# Tuning an antibody against a DUF5615 protein

Our target is a DUF5615 domain-containing protein from the Terrabacteria group. The site we are looking at combines helix and loop residues from both ends of its chain with a short stretch in between.

Here is the target: MTRDNHEFTALYIKLYFDEDVSRKIMVNLRNRGYNVLHACEAEMLEKEDHEQLEFAIGQGRTVVTHNRDDFKELHKQYLDSERGHYGIIIAKRRRDNEIVIAKLLDLLNKVTASEIKSQLRYL

And here is our starting antibody Fv: VH: QVQLVQSGAEVKKPGASVKVSCKASGYTKFIYIINWMRQAPGQGLEWMGWIVNRDGITTYADKFQGRVTFTLDTSISTAYMELSRLRSDDTAVYYCARARLHAFLLFEYWGQGTLVTVSS VL: DVVMTQSPLSLPVTLGQPASISCRSSQSLLHSNGVTYLHWYLQKPGQSPQLLIYLVSKRASGVPDRFSGSGSGTDFTLKISRVEAEDVGVYYCMQGLQGPATFGQGTKLEIK

Folding the sequences together gives this model.
């Protein structure tokens, strides 16, 4: 049994931060042992929102974004076409990164990967 | 304020079964993993497996596969470990320990231990 | 299974003096996510184990700063800068990279 075992990875949320989300938030969560990837590390800067979502799907990752309107519309389009995704988290842009970190930590410890699959959540 | 409280000591005969409980309090709405370890007298720690508190997914160490069962009663935040076909070398203190879902195999909180003595 | 080997197994120490415990794993504990999954526990006499150091070098809540951890790959060290009477017990390293979770044999720290 490894950390990459299918049954285990189906339980915990793996995050993908689009370019609008602070890298400092990513570093903080990673230092706490959470599985997070940022668009800058995946060479996905300057990519369109649908490309970001498709990349996250290919990685089995939940998207975290500040871009409410575009990702809300993408979510609707995916539902209408019966396409799945691994979840979308829309975080309110905040001056204090600690607020976003606290809200993400609370969600990550209460919600499984199964429960957020094809869902849209607001922080 | 996370606490794990285990059931009391047990004396069993070879061939019997034992069921140890582990009741969690504090942050019980979080998803966590209950790990089970044992420690024979004067010996080190041995991992037996784990169960996820939300959906009951289990993993058993190969050594115990077929003899151990982990279960949950989520209504009272309690996990159980049942070990069957007991032998004298199963005499040990049995511990439950809690890990966060994202901190796989990191035992932040431990129960007080349950002594199981197997003797004829 | 990943084998964890501690040395020494018995560690008598004079109060106020430093102590050092070595732990070696049979394979690297570095995961592809960049995290090294090596933890230390202390089992004081008559007590259950308690988390002391996690992820090589991070102190658990309430652990004094005289405890420090270091290492990488397969070689790890726990240090106590000045041993106090409350530090008596058995110290275990453990790998949390993959199941089964495996512990070192333990190092019994005693005051001489």

All structures and binding effects here are computed, and it would take experiments to confirm them. Numbering runs sequentially along each chain. Each trial mutates the working design, our best so far, and residues not labelled heavy-chain or light-chain belong to the target.

## Trial 1

We begin with heavy-chain H102M and light-chain Q98S. The histidine nestles among Tyr12, Ile13, Tyr34 and Leu108, hydrogen-bonding to the Leu108 backbone and, through its own backbone, to Arg3. The glutamine rests against Thr2.

The pair is predicted to destabilize the complex severely, leaving no reliable binding geometry. Methionine cannot reproduce the ring's hydrogen bond, which may matter, although either mutation could be responsible.

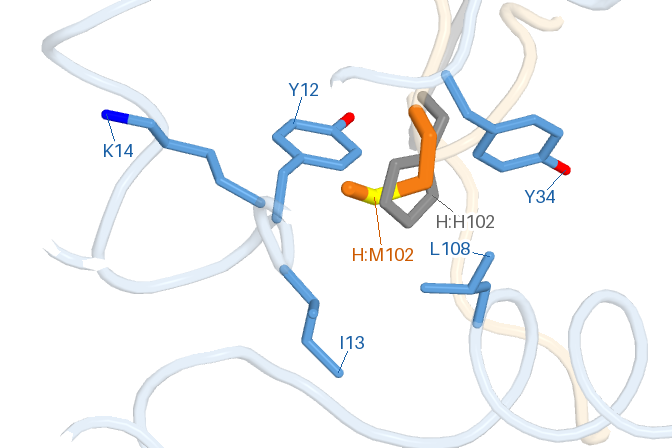
Heavy-chain H102M is shown with the old side chain gray, the new one orange, and target residues including Tyr12, Tyr34 and Leu108 blue. The close-ups each come from a single predicted structure, whose polar contacts are dashed; the text goes by what most predictions agree on, which may be fewer bonds.

## Trial 2

Next come heavy-chain R54E and light-chain G99L. The arginine forms a salt bridge with Glu115 and a hydrogen bond to the Lys110 backbone. The glycine shares a backbone hydrogen bond with Met1.

These mutations are predicted to destabilize the complex greatly. The new contacts are uncertain, but a carboxylate facing Glu115 plausibly turns attraction into repulsion.

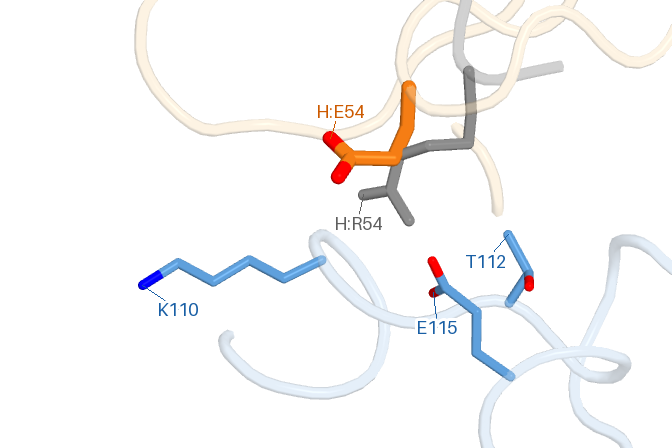
Heavy-chain R54E appears beside Lys110, Thr112 and Glu115.

## Trial 3

Now take heavy-chain R54G/F104L with light-chain L97W. The arginine pairs with Glu115, the phenylalanine lies against Arg3 and Phe8, and the light-chain leucine grazes Arg3.

Together they are predicted to destabilize the complex sharply, and the antibody cannot be placed reliably. Losing the salt bridge, shrinking the phenylalanine and adding a bulky tryptophan could all contribute.

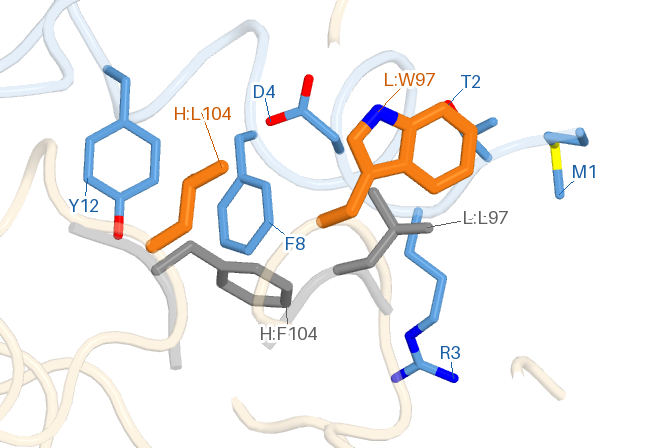
Heavy-chain F104L and light-chain L97W are drawn near Arg3, Phe8 and Tyr12.

## Trial 4

Consider heavy-chain I57L/A103Q. The isoleucine, in CDR-H2, brushes Glu7 and Leu11, while the alanine, in CDR-H3, has no lasting partner.

This combination is predicted to stabilize the complex and becomes the working design. The leucine settles against Glu7 and the glutamine hydrogen-bonds to the Arg32 backbone, although heavy-chain Phe104 loses its backbone bond to Arg3. A longer polar side chain seems to reach what alanine cannot, but we cannot divide the credit.

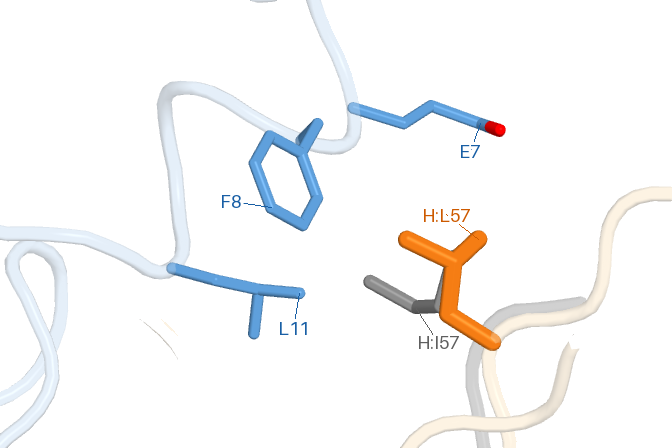
Heavy-chain I57L is shown with Glu7, Phe8 and Leu11.

## Trial 5

On that background we have heavy-chain K29N/L101S and light-chain G99V. The lysine skims Lys110, the leucine contacts Phe8, Leu11 and Tyr12, and the glycine bonds to the Met1 backbone.

The set is predicted to destabilize the complex strongly. We have no dependable structure to inspect, but small, polar serine probably covers that hydrophobic patch poorly.

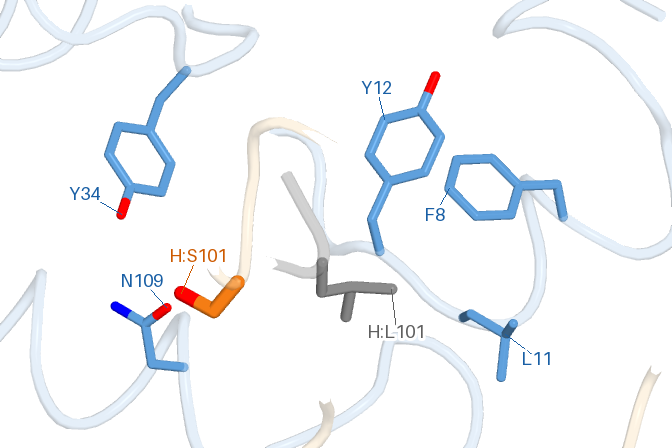
Heavy-chain L101S is overlaid on the earlier design's pose, near Phe8, Leu11 and Tyr12.

## Trial 6

What about heavy-chain R54S alone? Recall that this CDR-H2 arginine engages both Glu115 and the Lys110 backbone.

This one mutation is predicted to destabilize the complex severely, with no trustworthy arrangement remaining. Serine is neutral, so repulsion is apparently unnecessary: losing arginine's reach and positive charge seems to be enough.

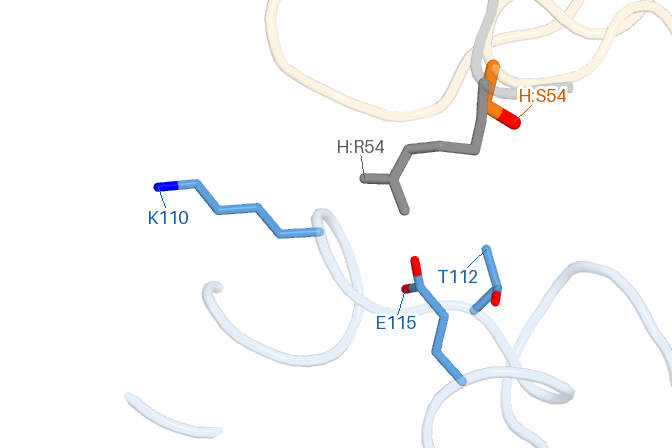
Heavy-chain R54S appears with Lys110, Thr112 and Glu115.

## Trial 7

Here heavy-chain R54E accompanies light-chain L97E/G99I. The original residues respectively pair with Glu115, lightly touch Arg3 and bond to Met1.

The trio is predicted to destabilize the complex greatly, and its contacts remain unresolved. Given trial 6, losing the arginine could suffice, so we learn little about the light chain.

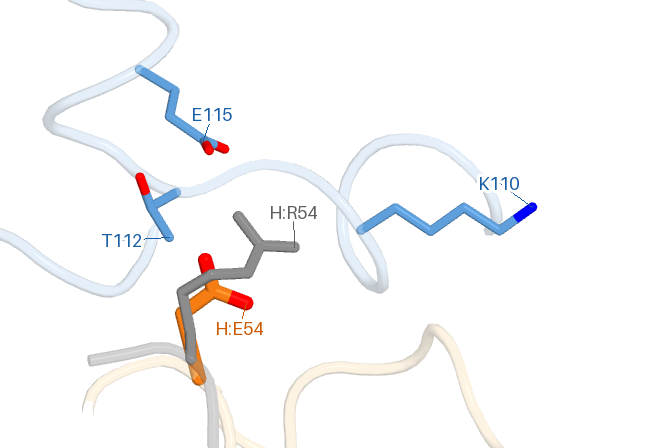
Heavy-chain R54E is drawn alongside Lys110, Thr112 and Glu115.

## Trial 8

We turn to heavy-chain I33F/R100I/L101V. The isoleucine meets Phe8, the arginine only grazes Tyr34 and Asn109, and the leucine covers Phe8, Leu11 and Tyr12.

These changes are predicted to destabilize the complex heavily, and no clear binding mode emerges. All the replacements are hydrophobic, which suggests that shape matters here too, though the lost charge may also count.

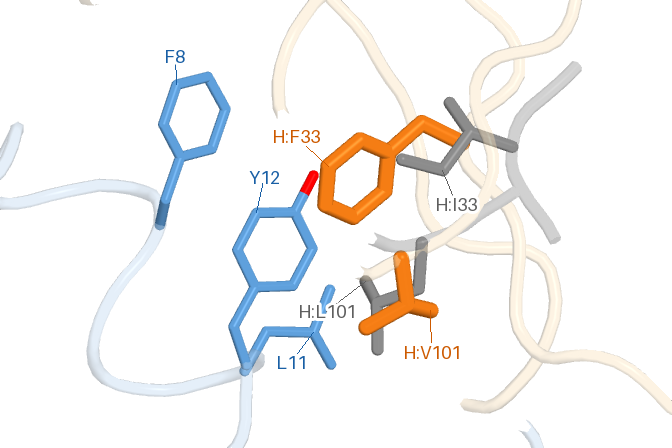
Heavy-chain I33F/L101V is shown beside Phe8, Leu11 and Tyr12.

## Trial 9

Now heavy-chain H102A joins light-chain Y37R/Q98N. The histidine occupies its niche by Tyr34 and Leu108, the tyrosine leans on Arg3, and the glutamine touches Thr2.

The combination is predicted to destabilize the complex sharply. Without a credible structure we can only infer why: alanine may leave a cavity, and the new arginine may repel Arg3.

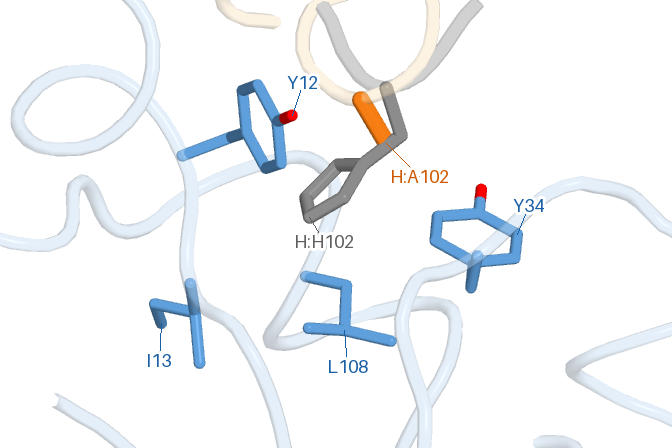
Heavy-chain H102A appears among Tyr12, Ile13, Tyr34 and Leu108.

## Trial 10

Heavy-chain I31H and light-chain V35Q alter each chain's first CDR. The isoleucine lies along Asn109 through Thr112, sharing a backbone hydrogen bond with Asn109. The valine contacts Gly33.

The pair is predicted to destabilize the complex strongly, leaving the antibody's placement uncertain. Both replacements are more polar and may be costlier to bury.

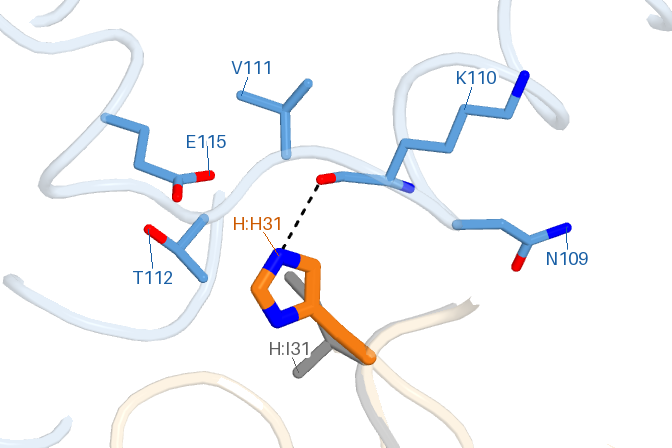
Heavy-chain I31H is drawn with Asn109, Lys110, Val111 and Thr112.

## Trial 11

Let us look at heavy-chain H102M by itself. The histidine still contacts Tyr12, Ile13 and Tyr34 and bonds to the Leu108 backbone.

Alone, it is predicted to destabilize the complex severely. No new contacts can be trusted, but flexible methionine seems a poor substitute for a flat, hydrogen-bonding ring. This mutation could account for trial 1.

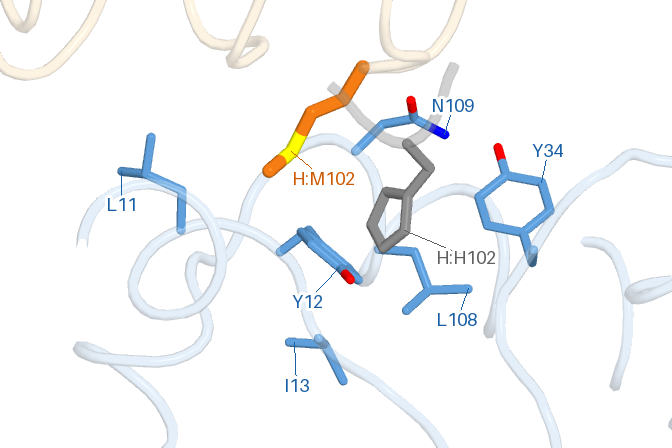
Heavy-chain H102M is superimposed on the earlier design's pose, near Tyr12, Ile13, Tyr34 and Leu108.

## Trial 12

Heavy-chain L101W enlarges the CDR-H3 residue that rests on Phe8, Leu11 and Tyr12.

It is predicted to stabilize the complex, giving us a new working design. The antibody shifts, and the tryptophan lies against Asn109. Heavy-chain Gln103 moves its hydrogen bond from the Arg32 backbone to that of Gly33, heavy-chain Phe104 trades Arg3 for Asn5 and Tyr12, and heavy-chain Leu57 leaves Glu7. The benefit may come from this wider rearrangement.

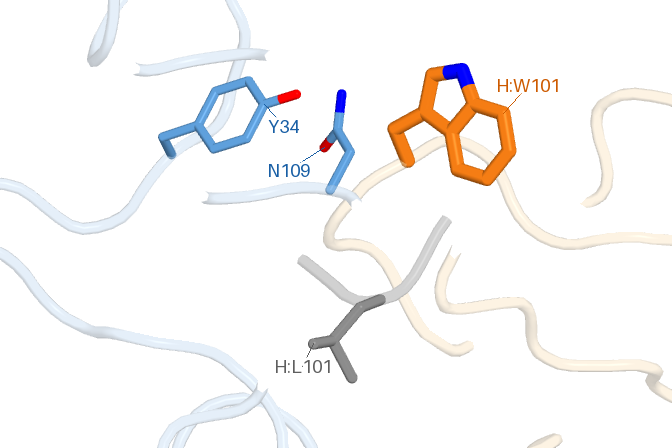
Heavy-chain L101W is shown near Tyr34 and Asn109, with the old binder overlaid on the new pose.

## Trial 13

Next are heavy-chain Q103M and light-chain Y37S. The glutamine bonds to the Gly33 backbone and, through its own backbone, to Tyr12. The tyrosine sits against His6.

Together they are predicted to destabilize the complex greatly. Methionine merely brushes Arg32 and Gly33, and serine finds no consistent partner. Heavy-chain Val52 also loses Leu11, and heavy-chain Phe104 loses Tyr12. Missing hydrogen bonds and lost aromatic contact are both plausible causes.

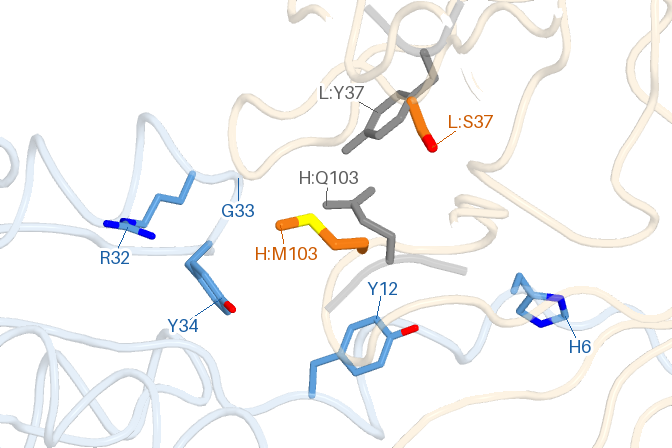
Heavy-chain Q103M and light-chain Y37S appear with His6, Tyr12, Arg32 and Gly33.

## Trial 14

Now consider heavy-chain I33L/W101L/F104P. The isoleucine touches Tyr12, the tryptophan Asn109, and the phenylalanine Asn5, Phe8, Leu11 and Tyr12.

This set is predicted to stabilize the complex and is carried forward. The antibody shifts again: heavy-chain Leu33 meets Leu11, the restored heavy-chain Leu101 covers Leu11 and Tyr12, and proline fits against Phe8, Leu11 and Tyr12. Light-chain Asn33 gains contact with Asn35, while heavy-chain Ile31 loses its packing against Asn109 and heavy-chain Val52 leaves Leu11. Proline may stiffen CDR-H3 into a shape that suits leucine, but no mutation is isolated here.

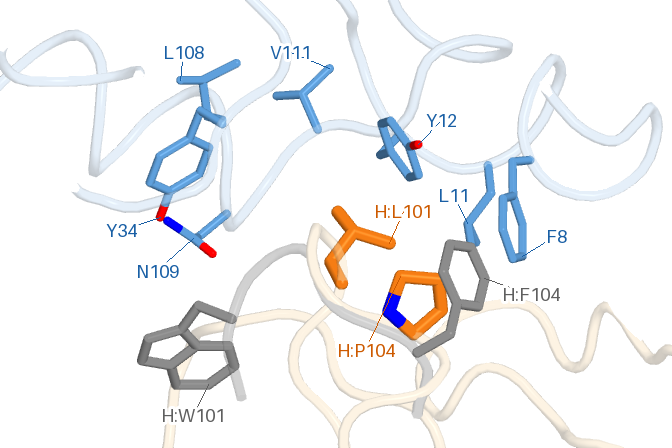
Heavy-chain W101L/F104P is drawn with Phe8, Leu11, Tyr12 and Asn109.

## What this target wants

Trial 14 gives our best design overall: VH: QVQLVQSGAEVKKPGASVKVSCKASGYTKFIYLINWMRQAPGQGLEWMGWIVNRDGLTTYADKFQGRVTFTLDTSISTAYMELSRLRSDDTAVYYCARARLHQPLLFEYWGQGTLVTVSS VL: DVVMTQSPLSLPVTLGQPASISCRSSQSLLHSNGVTYLHWYLQKPGQSPQLLIYLVSKRASGVPDRFSGSGSGTDFTLKISRVEAEDVGVYYCMQGLQGPATFGQGTKLEIK

It carries heavy-chain I33L/I57L/A103Q/F104P, which together are predicted to stabilize the complex greatly relative to the start. Confidence in the modelled interface is moderate.

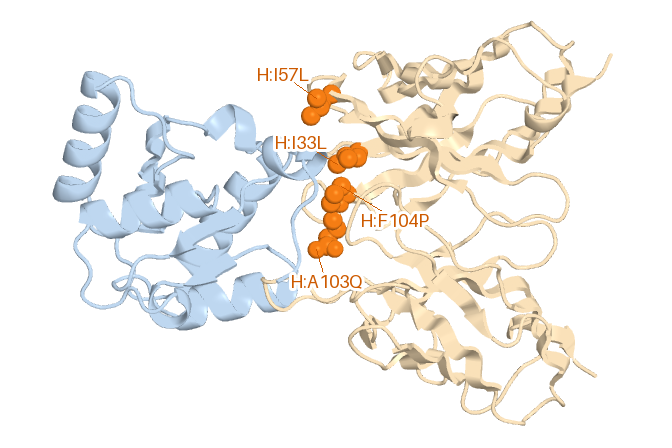
The whole final complex shows the target in pale blue, the antibody in pale orange, and side chains that differ from the start as orange spheres.

So what do the predictions favor? The clearest evidence supports two anchors: heavy-chain Arg54, long and positive enough to engage Glu115 and the Lys110 backbone, and heavy-chain His102, a ring that fits among Tyr12, Ile13 and Tyr34 while bonding to the Leu108 backbone.

With less certainty, because most mutations come in groups, they favor nonpolar side chains at heavy-chain positions 33, 101 and 104 over Phe8, Leu11 and Tyr12, isoleucine at heavy-chain position 31 beside Lys110 and Val111, and a hydrogen-bond donor at heavy-chain position 103 reaching the Gly33 backbone. They argue against shortening the arginine or reversing its charge, trading the histidine for an aliphatic side chain, and making those nonpolar contacts polar.